# Designing a minibinder against UPF0102 protein HY898_20175

The target was UPF0102 protein HY898_20175 from Myxococcota.

Target sequence: MSLPPQNKRSSRTPRTHTGARAESVVANYLVNLGFVILDRNVRVGHLEIDLLARLDDLVAVVEVRHRGSGSWQGPFESISPAKRERMRKAGKILWQRRFARDPTINRMRFDVAAVTFEVDDRASVEYVSAAF

Starting binder sequence: NLEAAVLEKMEDVFVANDSFYEFISGISDEDLQDEAYAVADKLQDERLEAIEAAQAEAGDGDYNAEDFLETLEDLLETVQDEEREFRRRWRALQ

Here is the predicted structure of the unmutated complex.
Amino acid sequence: MSLPPQNKRSSRTPRTHTGARAESVVANYLVNLGFVILDRNVRVGHLEIDLLARLDDLVAVVEVRHRGSGSWQGPFESISPAKRERMRKAGKILWQRRFARDPTINRMRFDVAAVTFEVDDRASVEYVSAAF
Amino acid sequence: NLEAAVLEKMEDVFVANDSFYEFISGISDEDLQDEAYAVADKLQDERLEAIEAAQAEAGDGDYNAEDFLETLEDLLETVQDEEREFRRRWRALQ
């Protein structure tokens, strides 16, 4: 849960270099699992979806977080209930616009990835499929 | 045909919503921007609700494409009118 209340205007802060690196790490992780990256940083209303990826008949809406070594929370616990609800709403909107009429796509899933950057610039991914 | 018209109008409403949000993101007056976001969010919710209702009617065999198309046309007009109103207010603050 975010400690201060989220300000919708402050949630539009430009991407950081570390945030962009984390998204690229997760995109590569997903490609190695057989996903195709459909889009990045997709705006839906106020919300920006970090990654949109496809595997067979599944579309995954992926939230990417980055954290320092020794984080005490897993990827799922780092996303507030309010943020999860906004992601679900954004997913419904994307489904209706892009996927509902595509007979080759049957499911949408909400995943969370946490990227930890090590001292030697290695990155590790903790990935939770169907996080909510 | 009528089904193609529905699909085209749905896309028109999605595009209009996106255009409105893009305009709002550029408003520097915070109070006006907050007000515009509240209106845009409400209209986006109304669109999603209309689509979900139409899907439920189709599942029950009650679907009426002409009624749904009219709803989409009304939503599109409303989104366009609201954006026009906020553009006028924003210009007045410049």

All structures and outcomes here were computed predictions, untested by experiment.

## Trial 1: Q33K and D60G

In binder helix 2, Q33 grazed target R9, while D60 had no stable target contact. Per the run, Q33K with D60G appeared to boost predicted binding, and the variant became the parent sequence. Neither new residue held a contact, but target Q96 switched hydrogen-bond partners from binder Q55 to the backbone of binder L48. The contacts did not explain the gain or single out either replacement.

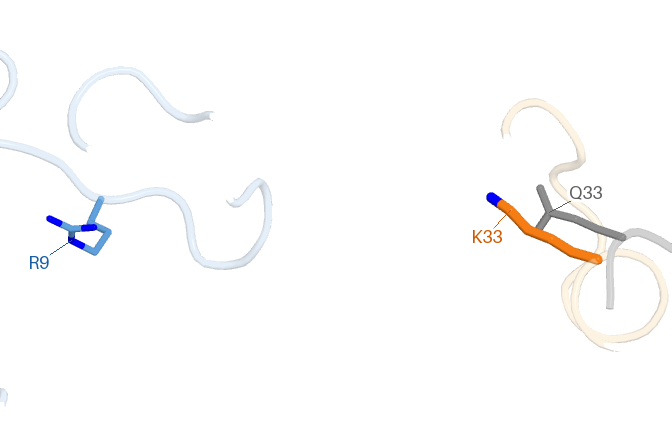
Q33K beside target R9, with the old side chain gray, the new one orange and the target blue. The close-ups each come from a single predicted structure, whose polar contacts are dashed; the discussion ignores those that don't recur across predictions.

## Trial 2: E49D and A53E

Neither E49 nor A53, in binder helix 2, steadily touched the target. The takeaway for E49D with A53E was that predicted binding deteriorated sharply. The binder could no longer be placed reliably. Aspartate's poor fit to helices may have contributed, but the contacts offered no explanation.

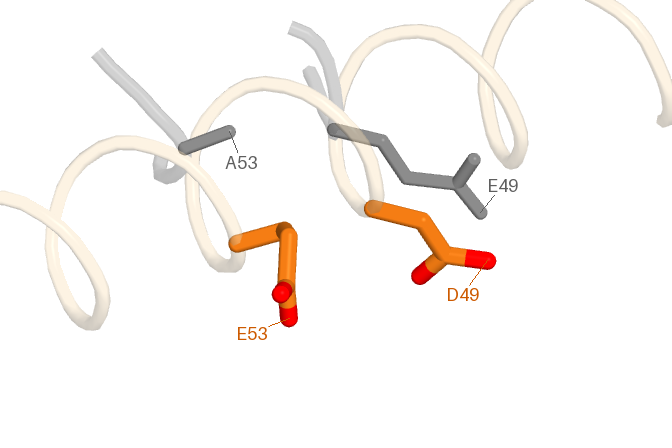
E49D and A53E, with no target residue close enough to draw.

## Trial 3: E11W

E11, in binder helix 1, formed a salt bridge with target R97. Our model suggested that E11W severely hindered recognition of the target. No dependable binding arrangement emerged, probably because a bulky, neutral indole could not replace the carboxylate paired with arginine.

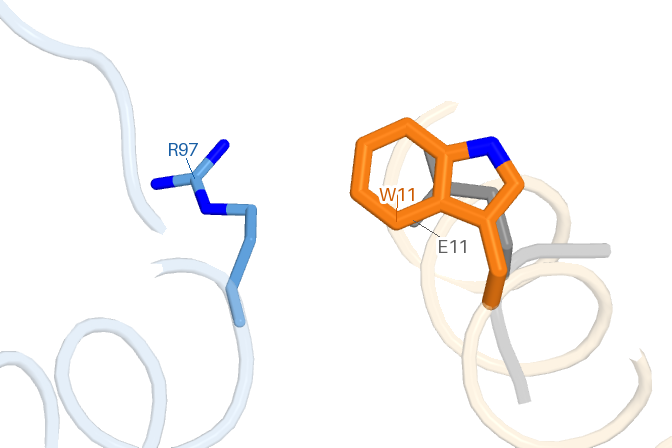
E11W beside target R97.

## Trial 4: L7K and F14D

In binder helix 1, L7 rested against target R101, and F14 against target Q96 and R97. Per the run, L7K with F14D appeared to compromise predicted binding badly, leaving the binder's position uncertain. Lysine may have repelled target R101, and aspartate lacked the ring's broad packing surface; either could have been responsible.

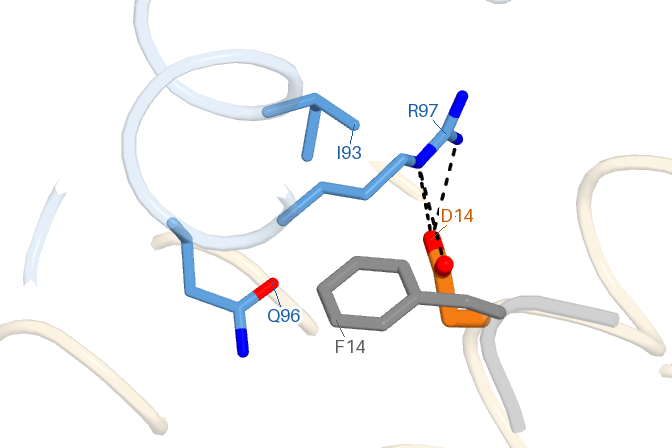
F14D beside target I93, Q96 and R97.

## Trial 5: E11L and F14N

Binder E11 paired with target R97, while binder F14 lay against that arginine and target Q96. For E11L with F14N, the takeaway was a steep fall in predicted binding. No convincing complex formed, plausibly because target R97 lost both a charge partner and an aromatic neighbor.

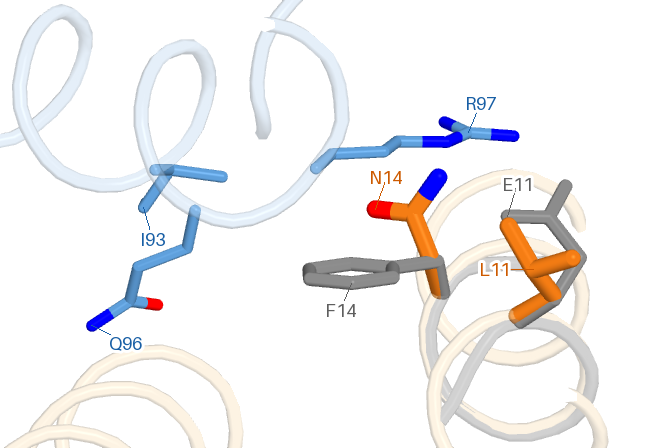
F14N and E11L laid onto the earlier pose, beside target I93, Q96 and R97.

## Trial 6: E11D and Q44Y

Binder E11 bridged to target R97, and Q44, in binder helix 2, leaned on target I93. Our model suggested that E11D with Q44Y greatly hindered recognition, with no trustworthy placement. Aspartate kept the charge but perhaps lacked the reach, or tyrosine may have crowded the interface.

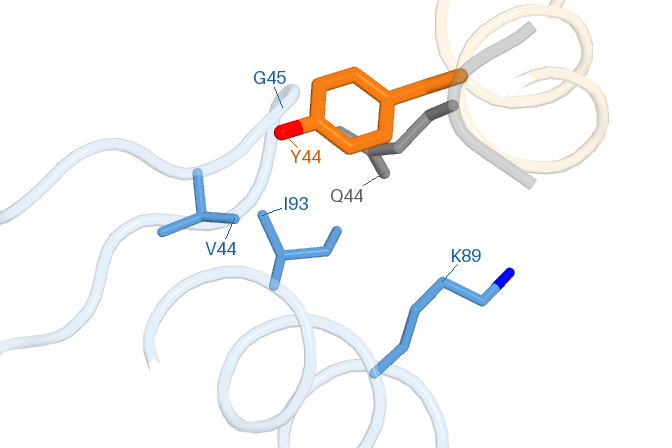
Q44Y laid onto the earlier pose, beside target V44, G45, K89 and I93.

## Trial 7: W90Y

W90, in binder helix 3, made no lasting target contact. Per the run, W90Y appeared to compromise predicted binding. Tyrosine made no lasting contact either, but the hydrogen bond between the binder's L48 backbone and target Q96 disappeared. The smaller ring may have acted indirectly by altering how the helices packed.

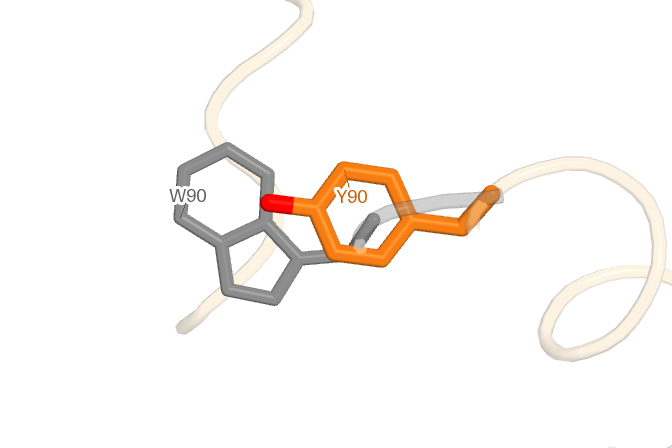
W90Y, with no target residue near enough to show.

## Trial 8: A92R

A92, also in binder helix 3, had no regular target partner. The takeaway for A92R was that computed binding deteriorated. Arginine found no partner, and binder L48 again lost its backbone hydrogen bond to target Q96. No direct contact accounted for that shift.

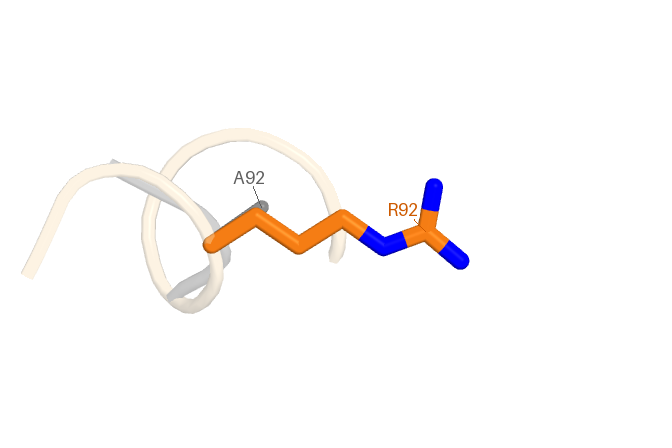
A92R, with the old binder laid onto the new pose and no target residue close enough to draw.

## Trial 9: F14L and Y21F

In binder helix 1, F14 lay against target Q96 and R97, and Y21 against the target loop at G45 and H46. Our model suggested that F14L with Y21F strongly hindered recognition. The complex became poorly defined. Although both replacements were conservative, losing either the first residue's flat ring or the second's hydroxyl could have mattered.

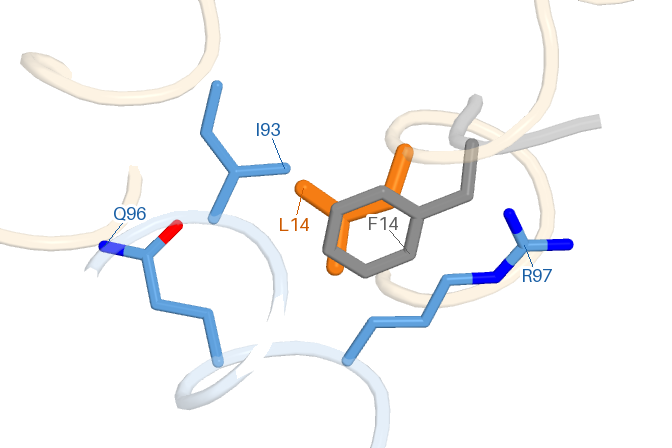
F14L laid onto the earlier pose, beside target I93, Q96 and R97.

## Trial 10: Y21Q

Binder Y21, which covered target G45 and H46, was now replaced alone. Per the run, Y21Q appeared to compromise predicted binding severely, and no reliable placement remained. Glycine leaves its backbone accessible to a flat ring, and flexible, polar glutamine probably matched that surface poorly.

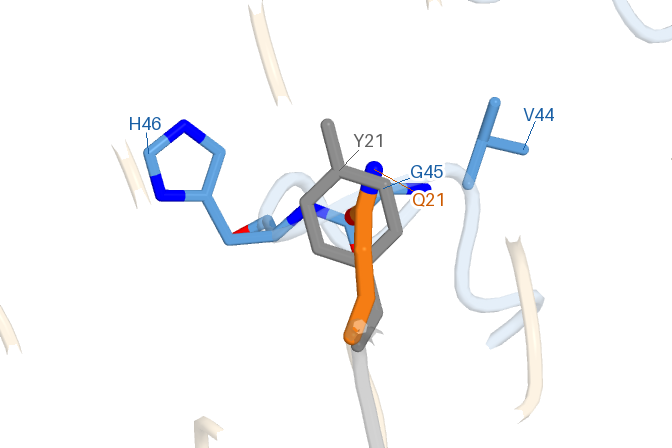
Y21Q laid onto the earlier pose, beside target V44, G45 and H46.

## Trial 11: L7F and D45E

Binder L7 touched target R101, while D45, in binder helix 2, formed a salt bridge with target K89. The takeaway for L7F with D45E was that predicted binding deteriorated greatly. The binder's position was unresolved. Both replacements preserved chemical character while adding size, suggesting a problem of fit at one or both sites.

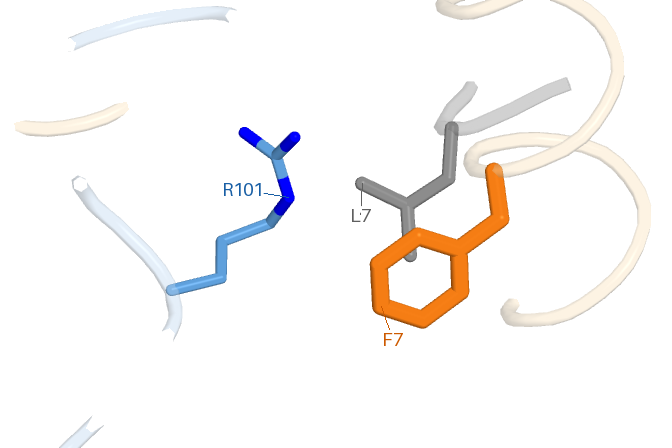
L7F beside target R101.

## Trial 12: Q55M

In the parent sequence, Q55 of binder helix 2 only brushed target A100. Our model suggested that Q55M greatly hindered recognition, yielding no credible arrangement. Methionine lacked the amide that had bonded to target Q96 at the start, but that bond was already absent in the parent, so this explanation was incomplete.

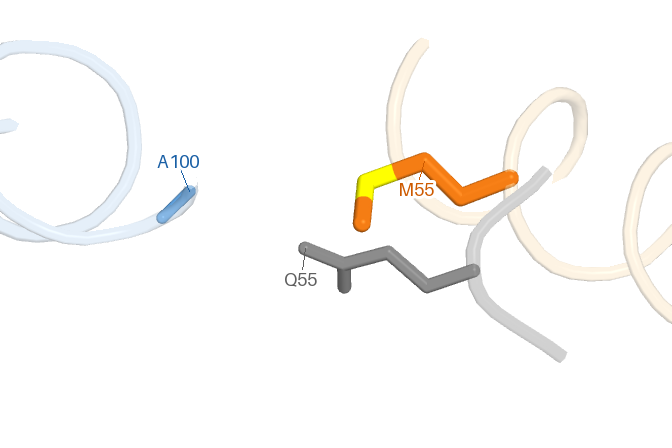
Q55M beside target A100.

## Trial 13: Y21S

Binder Y21 sat against target G45 and H46. Per the run, Y21S appeared to compromise predicted binding. The binder adopted a different pose, in which serine had no consistent target contact. Like glutamine, serine probably offered too little flat surface for this loop.

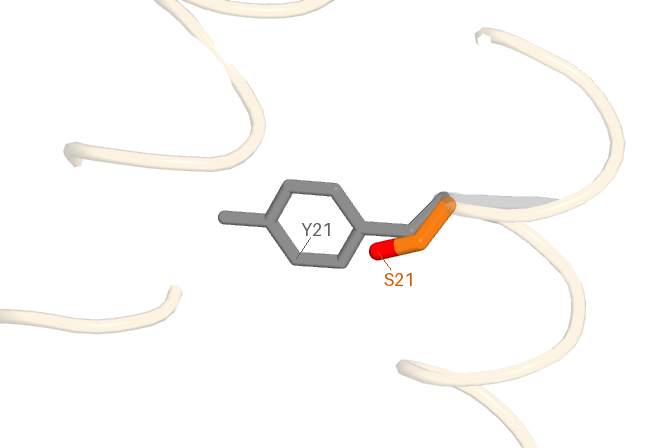
Y21S, with the old binder laid onto the new pose and no target residue near enough to show.

## Trial 14: R47F

R47, in binder helix 2, made only glancing contact with target I93. The takeaway for R47F was that predicted binding improved greatly, and this variant became the parent sequence. Phenylalanine had no stable target contact, while target Q96 regained its hydrogen bond to binder Q55 and lost the one to binder L48's backbone. Removing a positive charge near a lysine- and arginine-rich target helix may have helped, as might better packing within the binder.

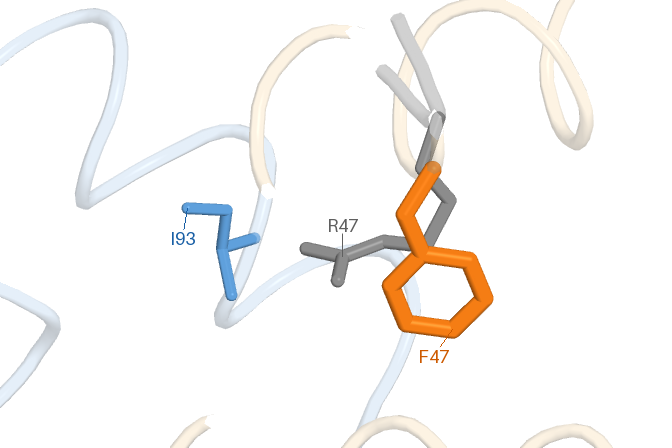
R47F beside target I93.

## Trial 15: D45E

Binder D45, the salt-bridge partner of target K89, was now replaced alone. Our model suggested that D45E left recognition about the same, and it was not kept. Glutamate only skimmed target K89, implying that the bridge was dispensable here. This cast suspicion on L7F in trial 11, although the parent sequence had since changed.

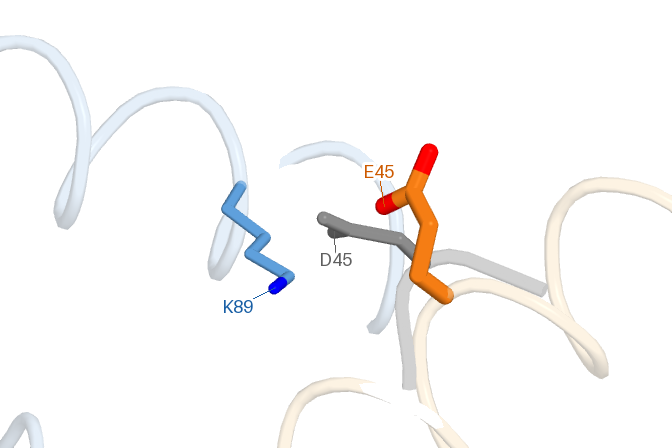
D45E beside target K89.

## Trial 16: Y37L

Y37, in binder helix 2, pressed against target H46. Per the run, Y37L appeared neutral for predicted binding and was not carried forward. Leucine still met target H46, although binder D41 stopped packing against that histidine. Nonpolar bulk seemed sufficient at this position, even without a ring.

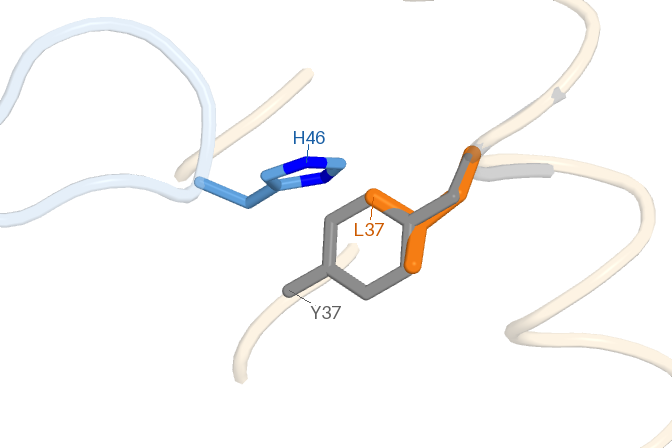
Y37L beside target H46.

## Trial 17: E22R

E22, in binder helix 1, formed a salt bridge with target R43. The takeaway for E22R was that predicted binding held steady, and the parent sequence stayed unchanged. Arginine made no persistent target contact. The lost bridge probably contributed little, as is common when water competes for charged groups.

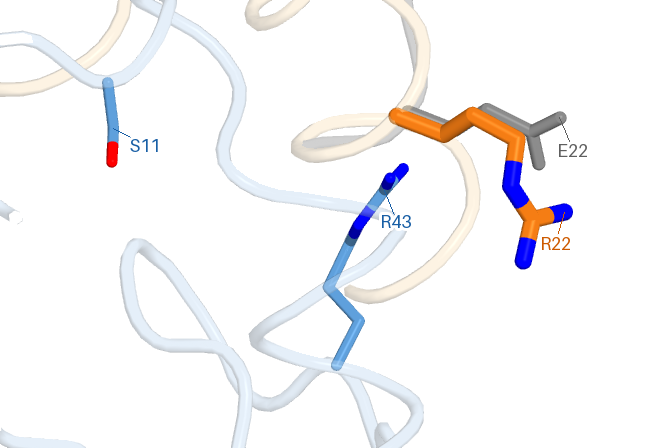
E22R beside target S11 and R43.

## What the predictions favored

The best design came from trial 14 and carried Q33K, R47F and D60G. It had a confidently modelled interface and far better predicted binding than the start.

Final binder sequence: NLEAAVLEKMEDVFVANDSFYEFISGISDEDLKDEAYAVADKLQDEFLEAIEAAQAEAGGGDYNAEDFLETLEDLLETVQDEEREFRRRWRALQ

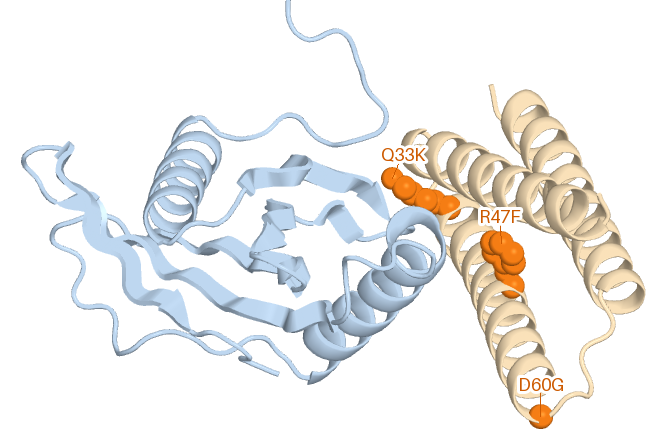
The final complex, with the target pale blue, the binder pale orange and side chains that differ from the start as orange spheres.

The predictions favored acidic and nonpolar side chains facing a positively charged target surface. On binder helix 1, E11 and D18 paired with target R97, binder F14 covered target I93, Q96 and R97, and binder L7 met target R101. Binder Y21 lay against target G45 and H46. Single replacements supported glutamate at 11 and tyrosine at 21, whereas the case for leucine at 7 and phenylalanine at 14 rested on paired changes.

On binder helix 2, Y37 and D41 engaged target H46, while binder Q44, L48 and I51 contacted target I93, K92 and Q96, respectively. Binder position 55 favored glutamine, able to hydrogen-bond to target Q96, over methionine, and position 47 strongly favored phenylalanine over arginine. Binder D18, D41, L48 and I51 were never varied, so their importance remained untested.

The final design tolerated leucine at 37 or the loss of the salt bridge at 22 or 45. Its predecessor was sensitive even away from the interface, so some losses may have reflected a fragile complex. With that caution, the predictions argued against removing the acid facing target R97, trading the helix 1 interface rings for smaller polar groups, or assuming that a residue without target contacts was free to change.